The target was an EndoU nuclease domain-containing protein from Bacillota bacteria: MDAGGRWQKFVTNSKSQVNKWVEEGLRSGKAQFLPNNQDGSYKIITDLGETIGTRGETKIQTIVGGDGMIWTSYPIK

The starting binder was a nanobody, numbered sequentially along its chain: QVQLVESGGGLVQAGGSLRLSCAASGRNVEILFNGWFRQAPGKERDIVAAIEWDGGNTYYADSVKGRFTISRDNAKNTVYLQMNSLKPEDTAVYYCNALYRYDGSTELYGSWGQGTQVTVSS

Predicted structure:
């Protein structure tokens, strides 16, 4: 699945920078945790308050799979 | 690698209580997030509750709100799930999950516990 890959891109290609944004969200005290309708997964969504996506997105969404691992992260509006 | 050790499961009558524990081991790690999940036979693993270590921000599935409480003890690197007013539909294997990183690293990791059975009889 390349959801979010082609049209919802981070302003960086740096994996370490994306990981820092994920961690920032998890430390923020403002993360929203939502169920996801894919394979027992769930979403963690945080507004980081800074532009992180190529279309001006400031929120990061991280998908944690039913196996408990981070499947993907991408910017959202 | 962080290892997660779950405890506290068992058999309980409807209306009863159990407290699950999940102790995380590992040197120079910071737990960023902990979740409790459950899986009943024939069903997918579903999130039950979650907590951020820094802010105490919590999440509960609608089916457990008001009955379950997630909490943490940072000194022991342990997260708890207090389960009150238990119902037969709470019967499942409960799994602890942690997302973490090592100090000085930007790499993120996840670990699961082995699961603890909770059985609620009517």
């Amino acid at each position: 699945m390349d959801a979010g890959g082609r049209w919802q891109k981070f302003v960086t290609n740096s994996k370490s920078q994306v990981n820092k944004w994920v961690e920032e969200g998890l430390r923020s005290g403002k993360a929203q945790f939502l169920p996801n309708n894919q394979d027992g997964s769930y979403k963690i969504i945080t507004d980081l308050g800074e532009t992180i996506g190529t279309r001006g997105e400031t929120k990061i969404q991280t998908i944690v799979g039913g196996d408990g691992m981070i499947w993907t992260s991408y910017p959202i509006k | 690698q962080v290892q997660l050790v779950e405890s506290g499961g068992g058999l309980v009558q409807a209306g009863g209580s159990l407290r699950l524990s999940c102790a995380a081991s590992g040197r120079n790690v910071e737990i960023l997030f902990n979740g409790w999940f459950r899986q009943a036979p024939g069903k997918e693993r579903d999130i039950v509750a979650a907590i951020e270590w820094d802010g105490g921000n919590t999440y509960y599935a609608d089916s457990v709100k008001g009955r379950f409480t997630i909490s943490r003890d940072n000194a022991k690197n342990t997260v708890y799930l207090q389960m009150n007013s238990l119902k037969p539909e709470d019967t499942a294997v409960y799994y602890c999950n942690a997302l973490y990183r090592y100090d000085g690293s930007t790499e993120l990791y996840g670990s699961w516990g082995q699961g603890t059975q909770v059985t609620v009889s009517s």

The site combined a helical stretch of the target, carrying Glu23, Leu26 and Arg27, with strand residues Phe33, Tyr42 and Val64 and the loop around Gly68. All three nanobody CDR loops touched it, as did the framework. Every structure and outcome here came from a computer model, and nothing was measured at the bench. Each round was compared with the parent, the best design up to that point.

Round one tried p.Gly110Gln, which was predicted to weaken binding greatly. This CDR3 glycine had only grazed the target's Gly68 and Met69, and with glutamine the model could not place the nanobody reliably. Perhaps there was no room for a side chain, or the backbone needed glycine's flexibility.

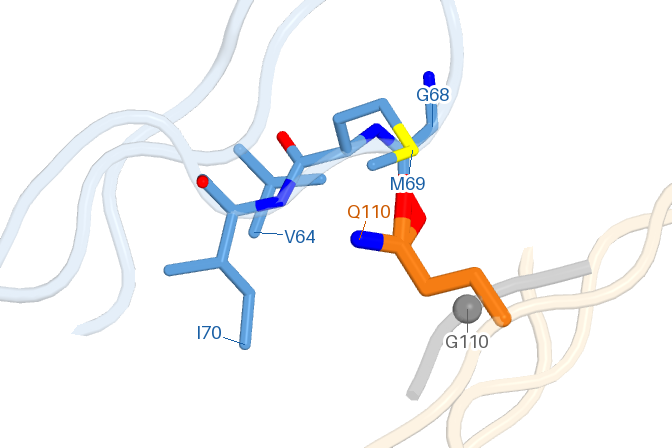
Binder p.Gly110Gln near target Gly68 and Met69, with the old side chain gray, the new one orange and target residues blue. Only one of the repeated predictions is pictured each time, with dashes for its possible hydrogen bonds; the text counts only contacts that most of the models share.

Next came p.Ala50Tyr/p.Asp54Glu/p.Leu108Ile, which ranked lower. In CDR2, Tyr50 reached target Tyr42 as well as target Phe33, and Glu54 preserved the salt bridge to target Arg27. In CDR3, Ile108 traded the target's Asn19 for its Glu23. None of this clearly explained the decline.

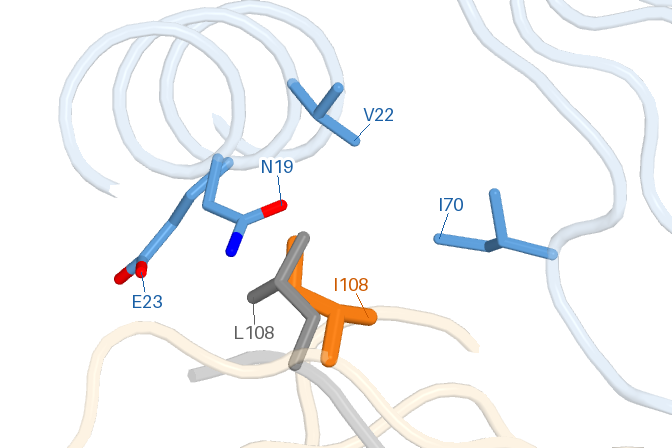
Binder p.Leu108Ile with target Asn19, Val22, Glu23 and Ile70.

Round three, p.Glu30Leu/p.Tyr59Phe/p.Arg101Val, scored far below the parent. The binder's Glu30 and Arg101 had formed salt bridges with target Arg27 and Glu23, respectively, while its Tyr59 lay against target Phe33. The variant had no dependable docking arrangement. Losing both charges may have mattered, but no substitution was tested alone.

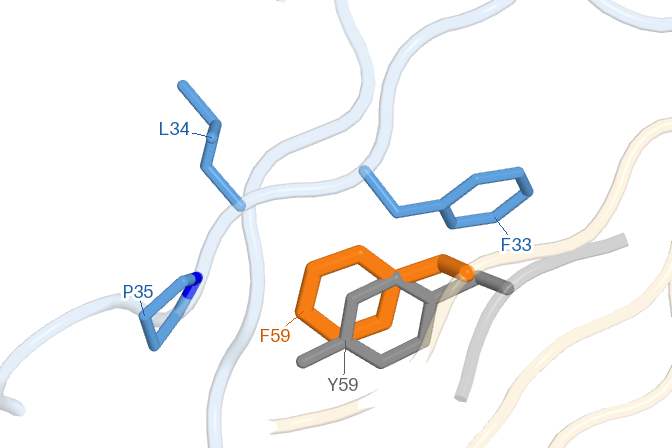
Binder p.Tyr59Phe beside target Phe33, Leu34 and Pro35.

With p.Leu32Phe/p.Phe33Tyr/p.Gly110Val, the nanobody was much less likely to bind, by the model. In CDR1, Leu32 had rested on the target's Glu23 and Leu26, and Phe33 on its Leu26, Phe33, Tyr42 and Ile44. No convincing complex emerged. All three side chains grew, so crowding was plausible, and losing Gly110 might have been enough.

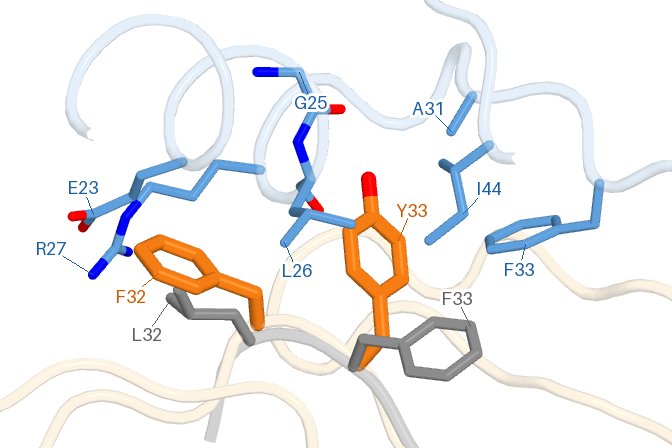
Binder p.Phe33Tyr/p.Leu32Phe laid onto the earlier design's pose, near target Glu23, Leu26 and Phe33.

Round five brought p.Phe33Thr/p.Leu99Tyr/p.Arg101Ile, computed to be strongly unfavorable. It put a small polar residue on the hydrophobic patch, enlarged the CDR3 leucine that met target Val64 and Ile70, and removed the charge paired with target Glu23. The placement was too uncertain to reveal new contacts.

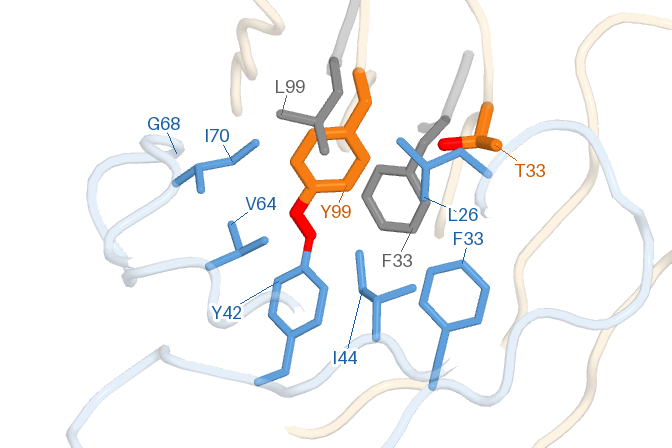
Binder p.Leu99Tyr/p.Phe33Thr among target Leu26, Phe33, Tyr42, Val64 and Ile70.

In round six, p.Glu52Leu ranked about level with the parent, which stayed. The CDR2 glutamate had touched target Leu26, Gly29 and Phe33 and hydrogen-bonded to the backbone of target Gly29 and Ala31. Leucine kept only the Leu26 contact, suggesting that those bonds contributed little overall.

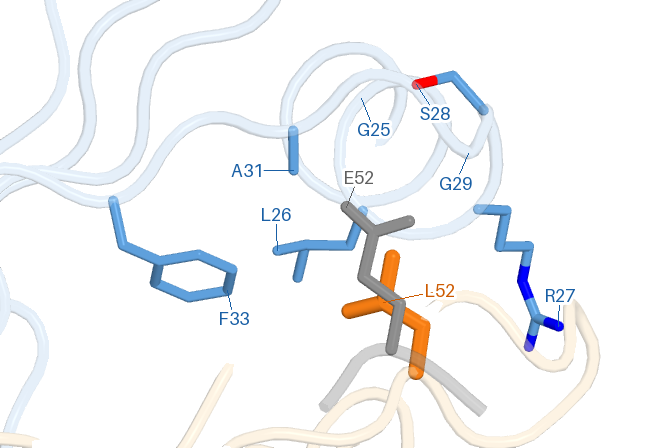
Binder p.Glu52Leu near target Leu26, Gly29, Ala31 and Phe33.

Round seven, p.Glu30Arg/p.Phe33Leu/p.Gly55Ala, was predicted to strengthen binding and became the parent. Arg30 replaced a salt bridge to target Arg27 with a nearby like charge, Leu33 retained only target Phe33, and Ala55 in CDR2 brushed target Arg27 and Gly29. Elsewhere, the binder's Thr106 gained a hydrogen bond to target Ser16, and its Arg101 no longer sat close to target Arg27. Those shifts may have helped, but no single substitution could take the credit.

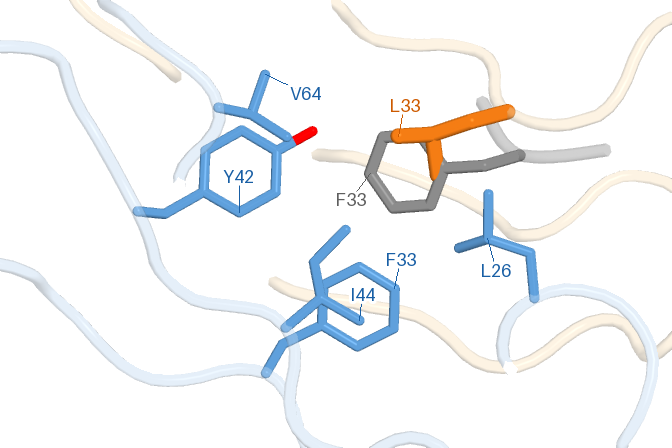
Binder p.Phe33Leu with target Leu26, Phe33, Tyr42 and Ile44.

Then p.Leu99Trp scored below this new parent. Leucine had been touching target Ile70. Tryptophan added target Val64, Gly68 and Met69, plus a hydrogen bond to the Gly68 backbone. The extra contacts did not account for the result, though the large ring may have been awkward to accommodate.

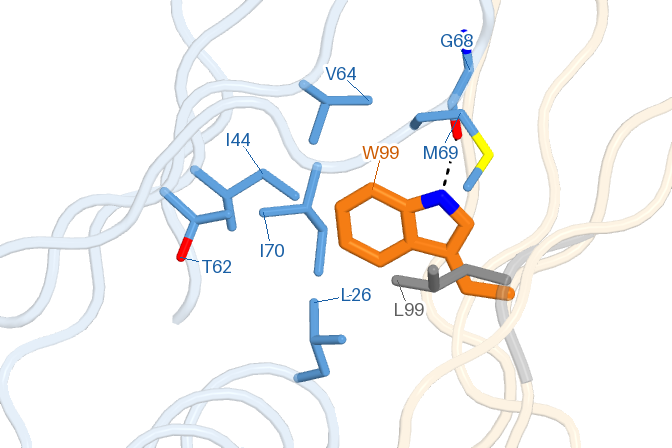
Binder p.Leu99Trp among target Val64, Gly68, Met69 and Ile70.

Round nine tested p.Leu33Trp, and it ranked far lower. Tryptophan reached beyond target Phe33 to target Leu26 and Tyr42, but the nanobody shifted. Its framework Ile47 moved from the target's Tyr42 to its Phe33, and its Asn57 lost a hydrogen bond to the backbone of target Ala31. The ring's bulk probably disturbed the surrounding fit.

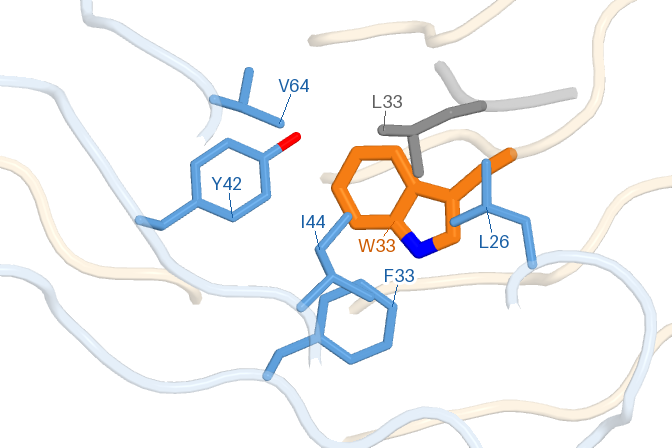
Binder p.Leu33Trp against target Leu26, Phe33 and Tyr42.

Round ten's p.Glu52Thr was computed to be favorable and was carried forward. Threonine touched target Leu26 and Phe33, just as glutamate did in this parent. Nearby, binder Asp54 gained contact with target Arg27, and binder Asn57 with target Gly29, while losing its Ala31 bond. Removing the charge was probably not the whole story, since leucine had brought no gain earlier. A shorter side chain may have let CDR2 settle.

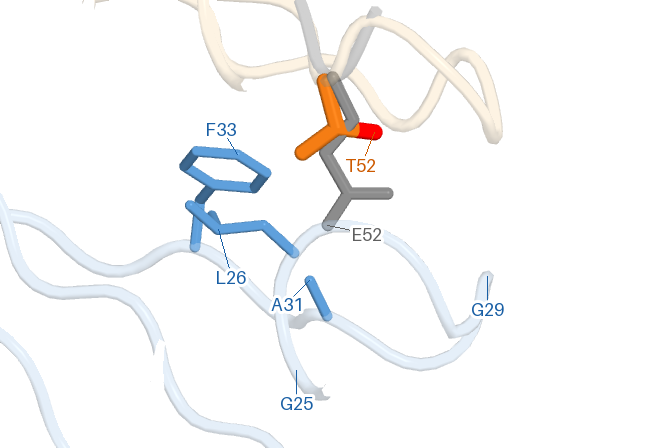
Binder p.Glu52Thr near target Leu26, Gly29 and Phe33.

Round eleven combined p.Arg101Asn/p.Thr106Val/p.Leu108Gly and was predicted to weaken binding sharply. These CDR3 substitutions removed the charge facing target Glu23, the hydroxyl available to target Ser16, and the side chain lying on target Asn19 and Val22. The model found no reliable arrangement, perhaps because the loop lost several holds on the helix at once.

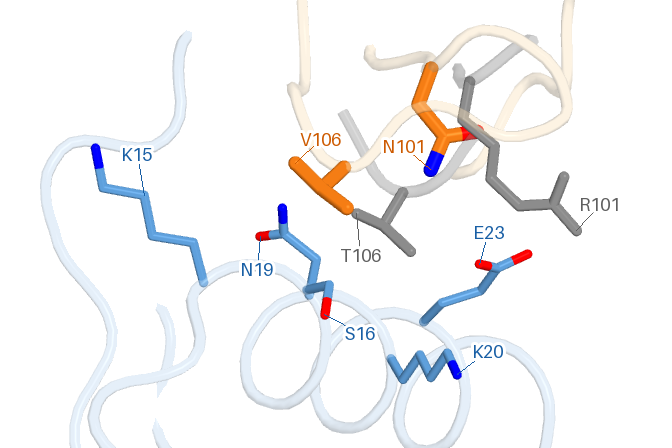
Binder p.Thr106Val/p.Arg101Asn along target Ser16, Asn19, Lys20 and Glu23.

With p.Ala50Lys, the design fell far below the parent in the ranking. Alanine had sat against target Tyr42. Lysine hydrogen-bonded to that tyrosine and reached target Phe33, but the binder's Asn57, Asn97 and Thr106 each lost an interaction. A long, charged side chain probably fitted poorly against this aromatic surface.

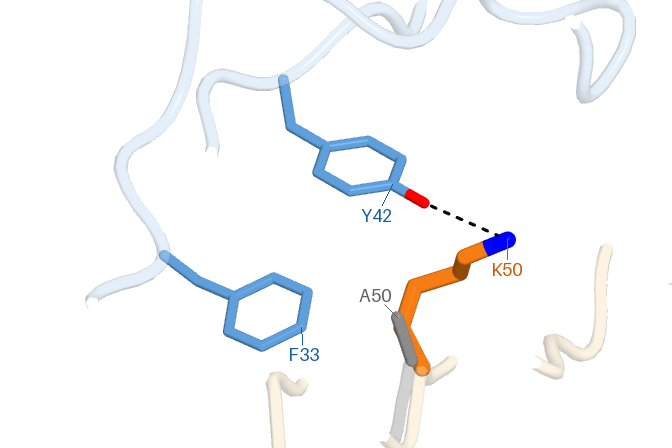
Binder p.Ala50Lys with target Phe33 and Tyr42.

Round thirteen, p.Arg101Lys/p.Thr106Ile/p.Leu108Val, was far less likely to bind, according to the model. Lys101 kept the salt bridge to target Glu23. Ile106 kept the backbone hydrogen bond to target Asn19 but lost the bond to target Ser16, and Val108 left the target's Asn19 and Val22 for its Ile70. Preserving the charge did not suffice in this combination.

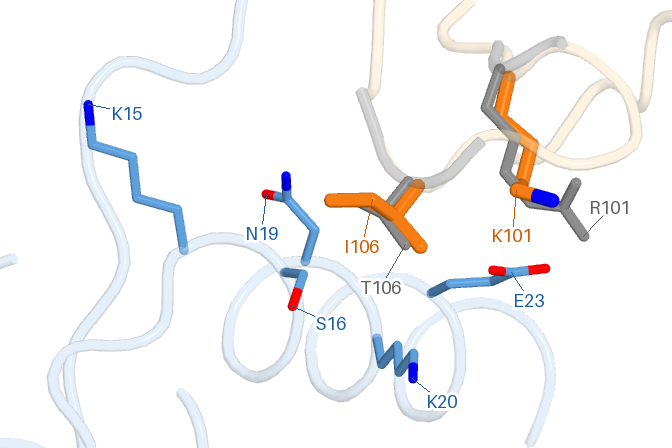
Binder p.Thr106Ile/p.Arg101Lys beside target Ser16, Asn19, Lys20 and Glu23.

In round fourteen, p.Tyr109Arg ranked higher and became the parent. The CDR3 tyrosine had made no consistent contact. Arginine lightly touched target Asp67 and Gly68, while binder Leu108 gained target Ile70. Attraction to the acidic Asp67 may have contributed, although no salt bridge appeared.

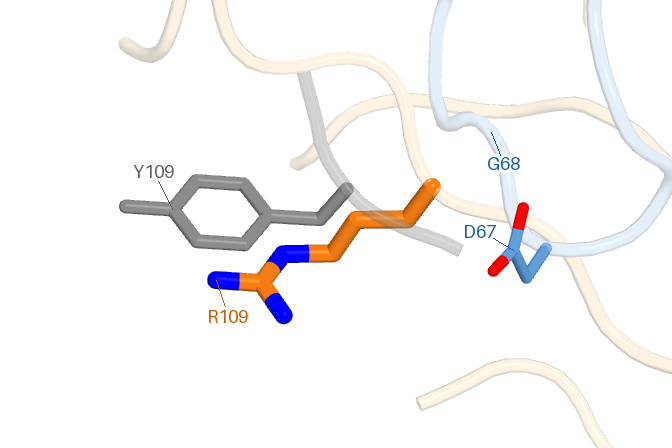
Binder p.Tyr109Arg near target Asp67 and Gly68.

Then p.Leu32Phe/p.Leu33Trp/p.Thr106Tyr was computed to be unfavorable. Phe32 lost leucine's contact with target Arg27, while Trp33 and Tyr106 kept their predecessors' partners. The nanobody shifted, with its Ile47 again leaving target Tyr42 for target Phe33. That echoed round nine and hinted at the tryptophan, though the other substitutions could have contributed.

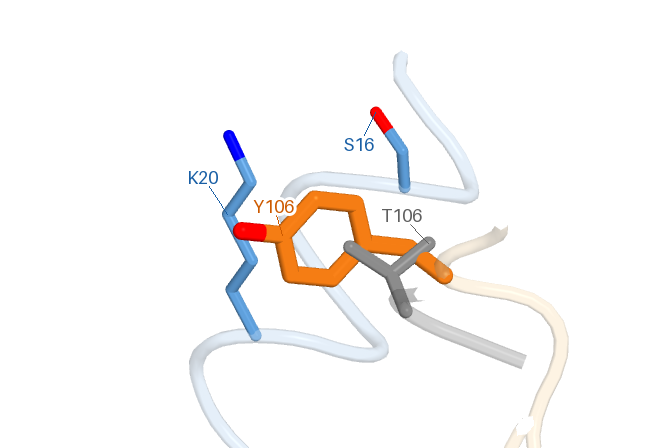
Binder p.Thr106Tyr with target Ser16 and Lys20.

Round sixteen's p.Leu32Tyr scored far below the parent. Tyrosine kept leucine's contacts with target Glu23, Leu26 and Arg27 and added a hydrogen bond to Glu23. However, binder Asp54 lost its salt bridge to target Arg27, suggesting that the ring unsettled a neighboring interaction.

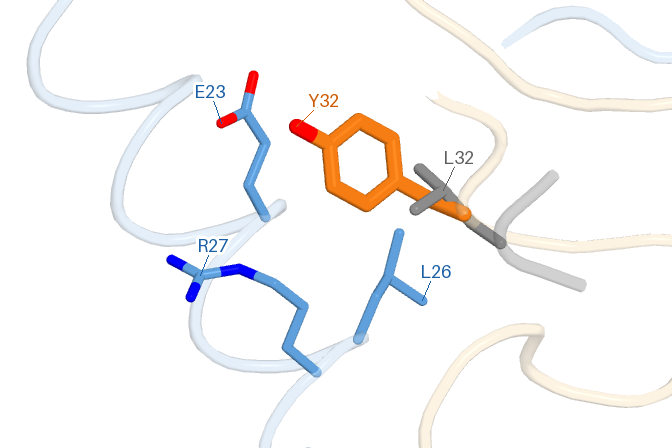
Binder p.Leu32Tyr against target Glu23, Leu26 and Arg27.

The best design overall was therefore that of round fourteen, carrying p.Glu30Arg/p.Phe33Leu/p.Glu52Thr/p.Gly55Ala/p.Tyr109Arg. It ranked far above the start, with a confidently predicted interface: QVQLVESGGGLVQAGGSLRLSCAASGRNVRILLNGWFRQAPGKERDIVAAITWDAGNTYYADSVKGRFTISRDNAKNTVYLQMNSLKPEDTAVYYCNALYRYDGSTELRGSWGQGTQVTVSS

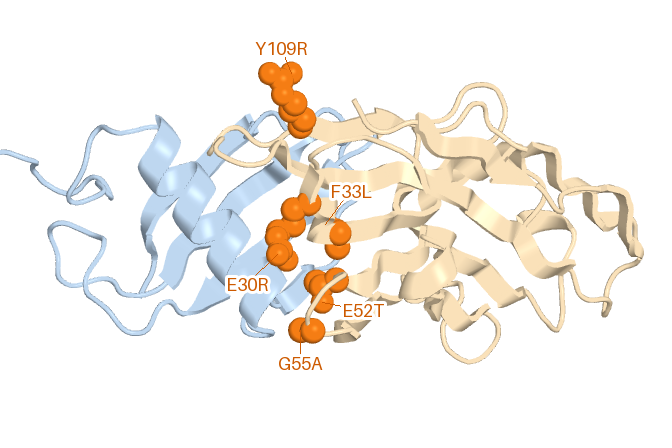
The final complex, target pale blue and binder pale orange, with side chains that differ from the start as orange spheres.

What did this target want? The predictions favored moderate hydrophobic side chains at the center: binder Leu32 and Leu33 around target Leu26, and Leu99 against target Tyr42 and Val64. In CDR2 they favored compact residues, with Ala50 against target Tyr42 and Thr52 against target Leu26 and Phe33. Framework Phe37, Ile47 and Trp112 extended the contact surface.

Along the helix, the preferred design paired binder Asp54 with target Arg27 and binder Arg101 with target Glu23, supported by the small polar Thr106 and hydrophobic Leu108, although these four were only ever changed in combinations. Near target Asp67, the model favored arginine at binder position 109 and glycine at 110, whose backbone hydrogen-bonded to that of Asp67.

The predictions argued against tyrosine at binder position 32, tryptophan at 33 or 99, lysine at 50 and glutamine at 110. Larger side chains often added contacts yet ranked lower, so the model appeared to favor residues that left their neighbors' fit intact.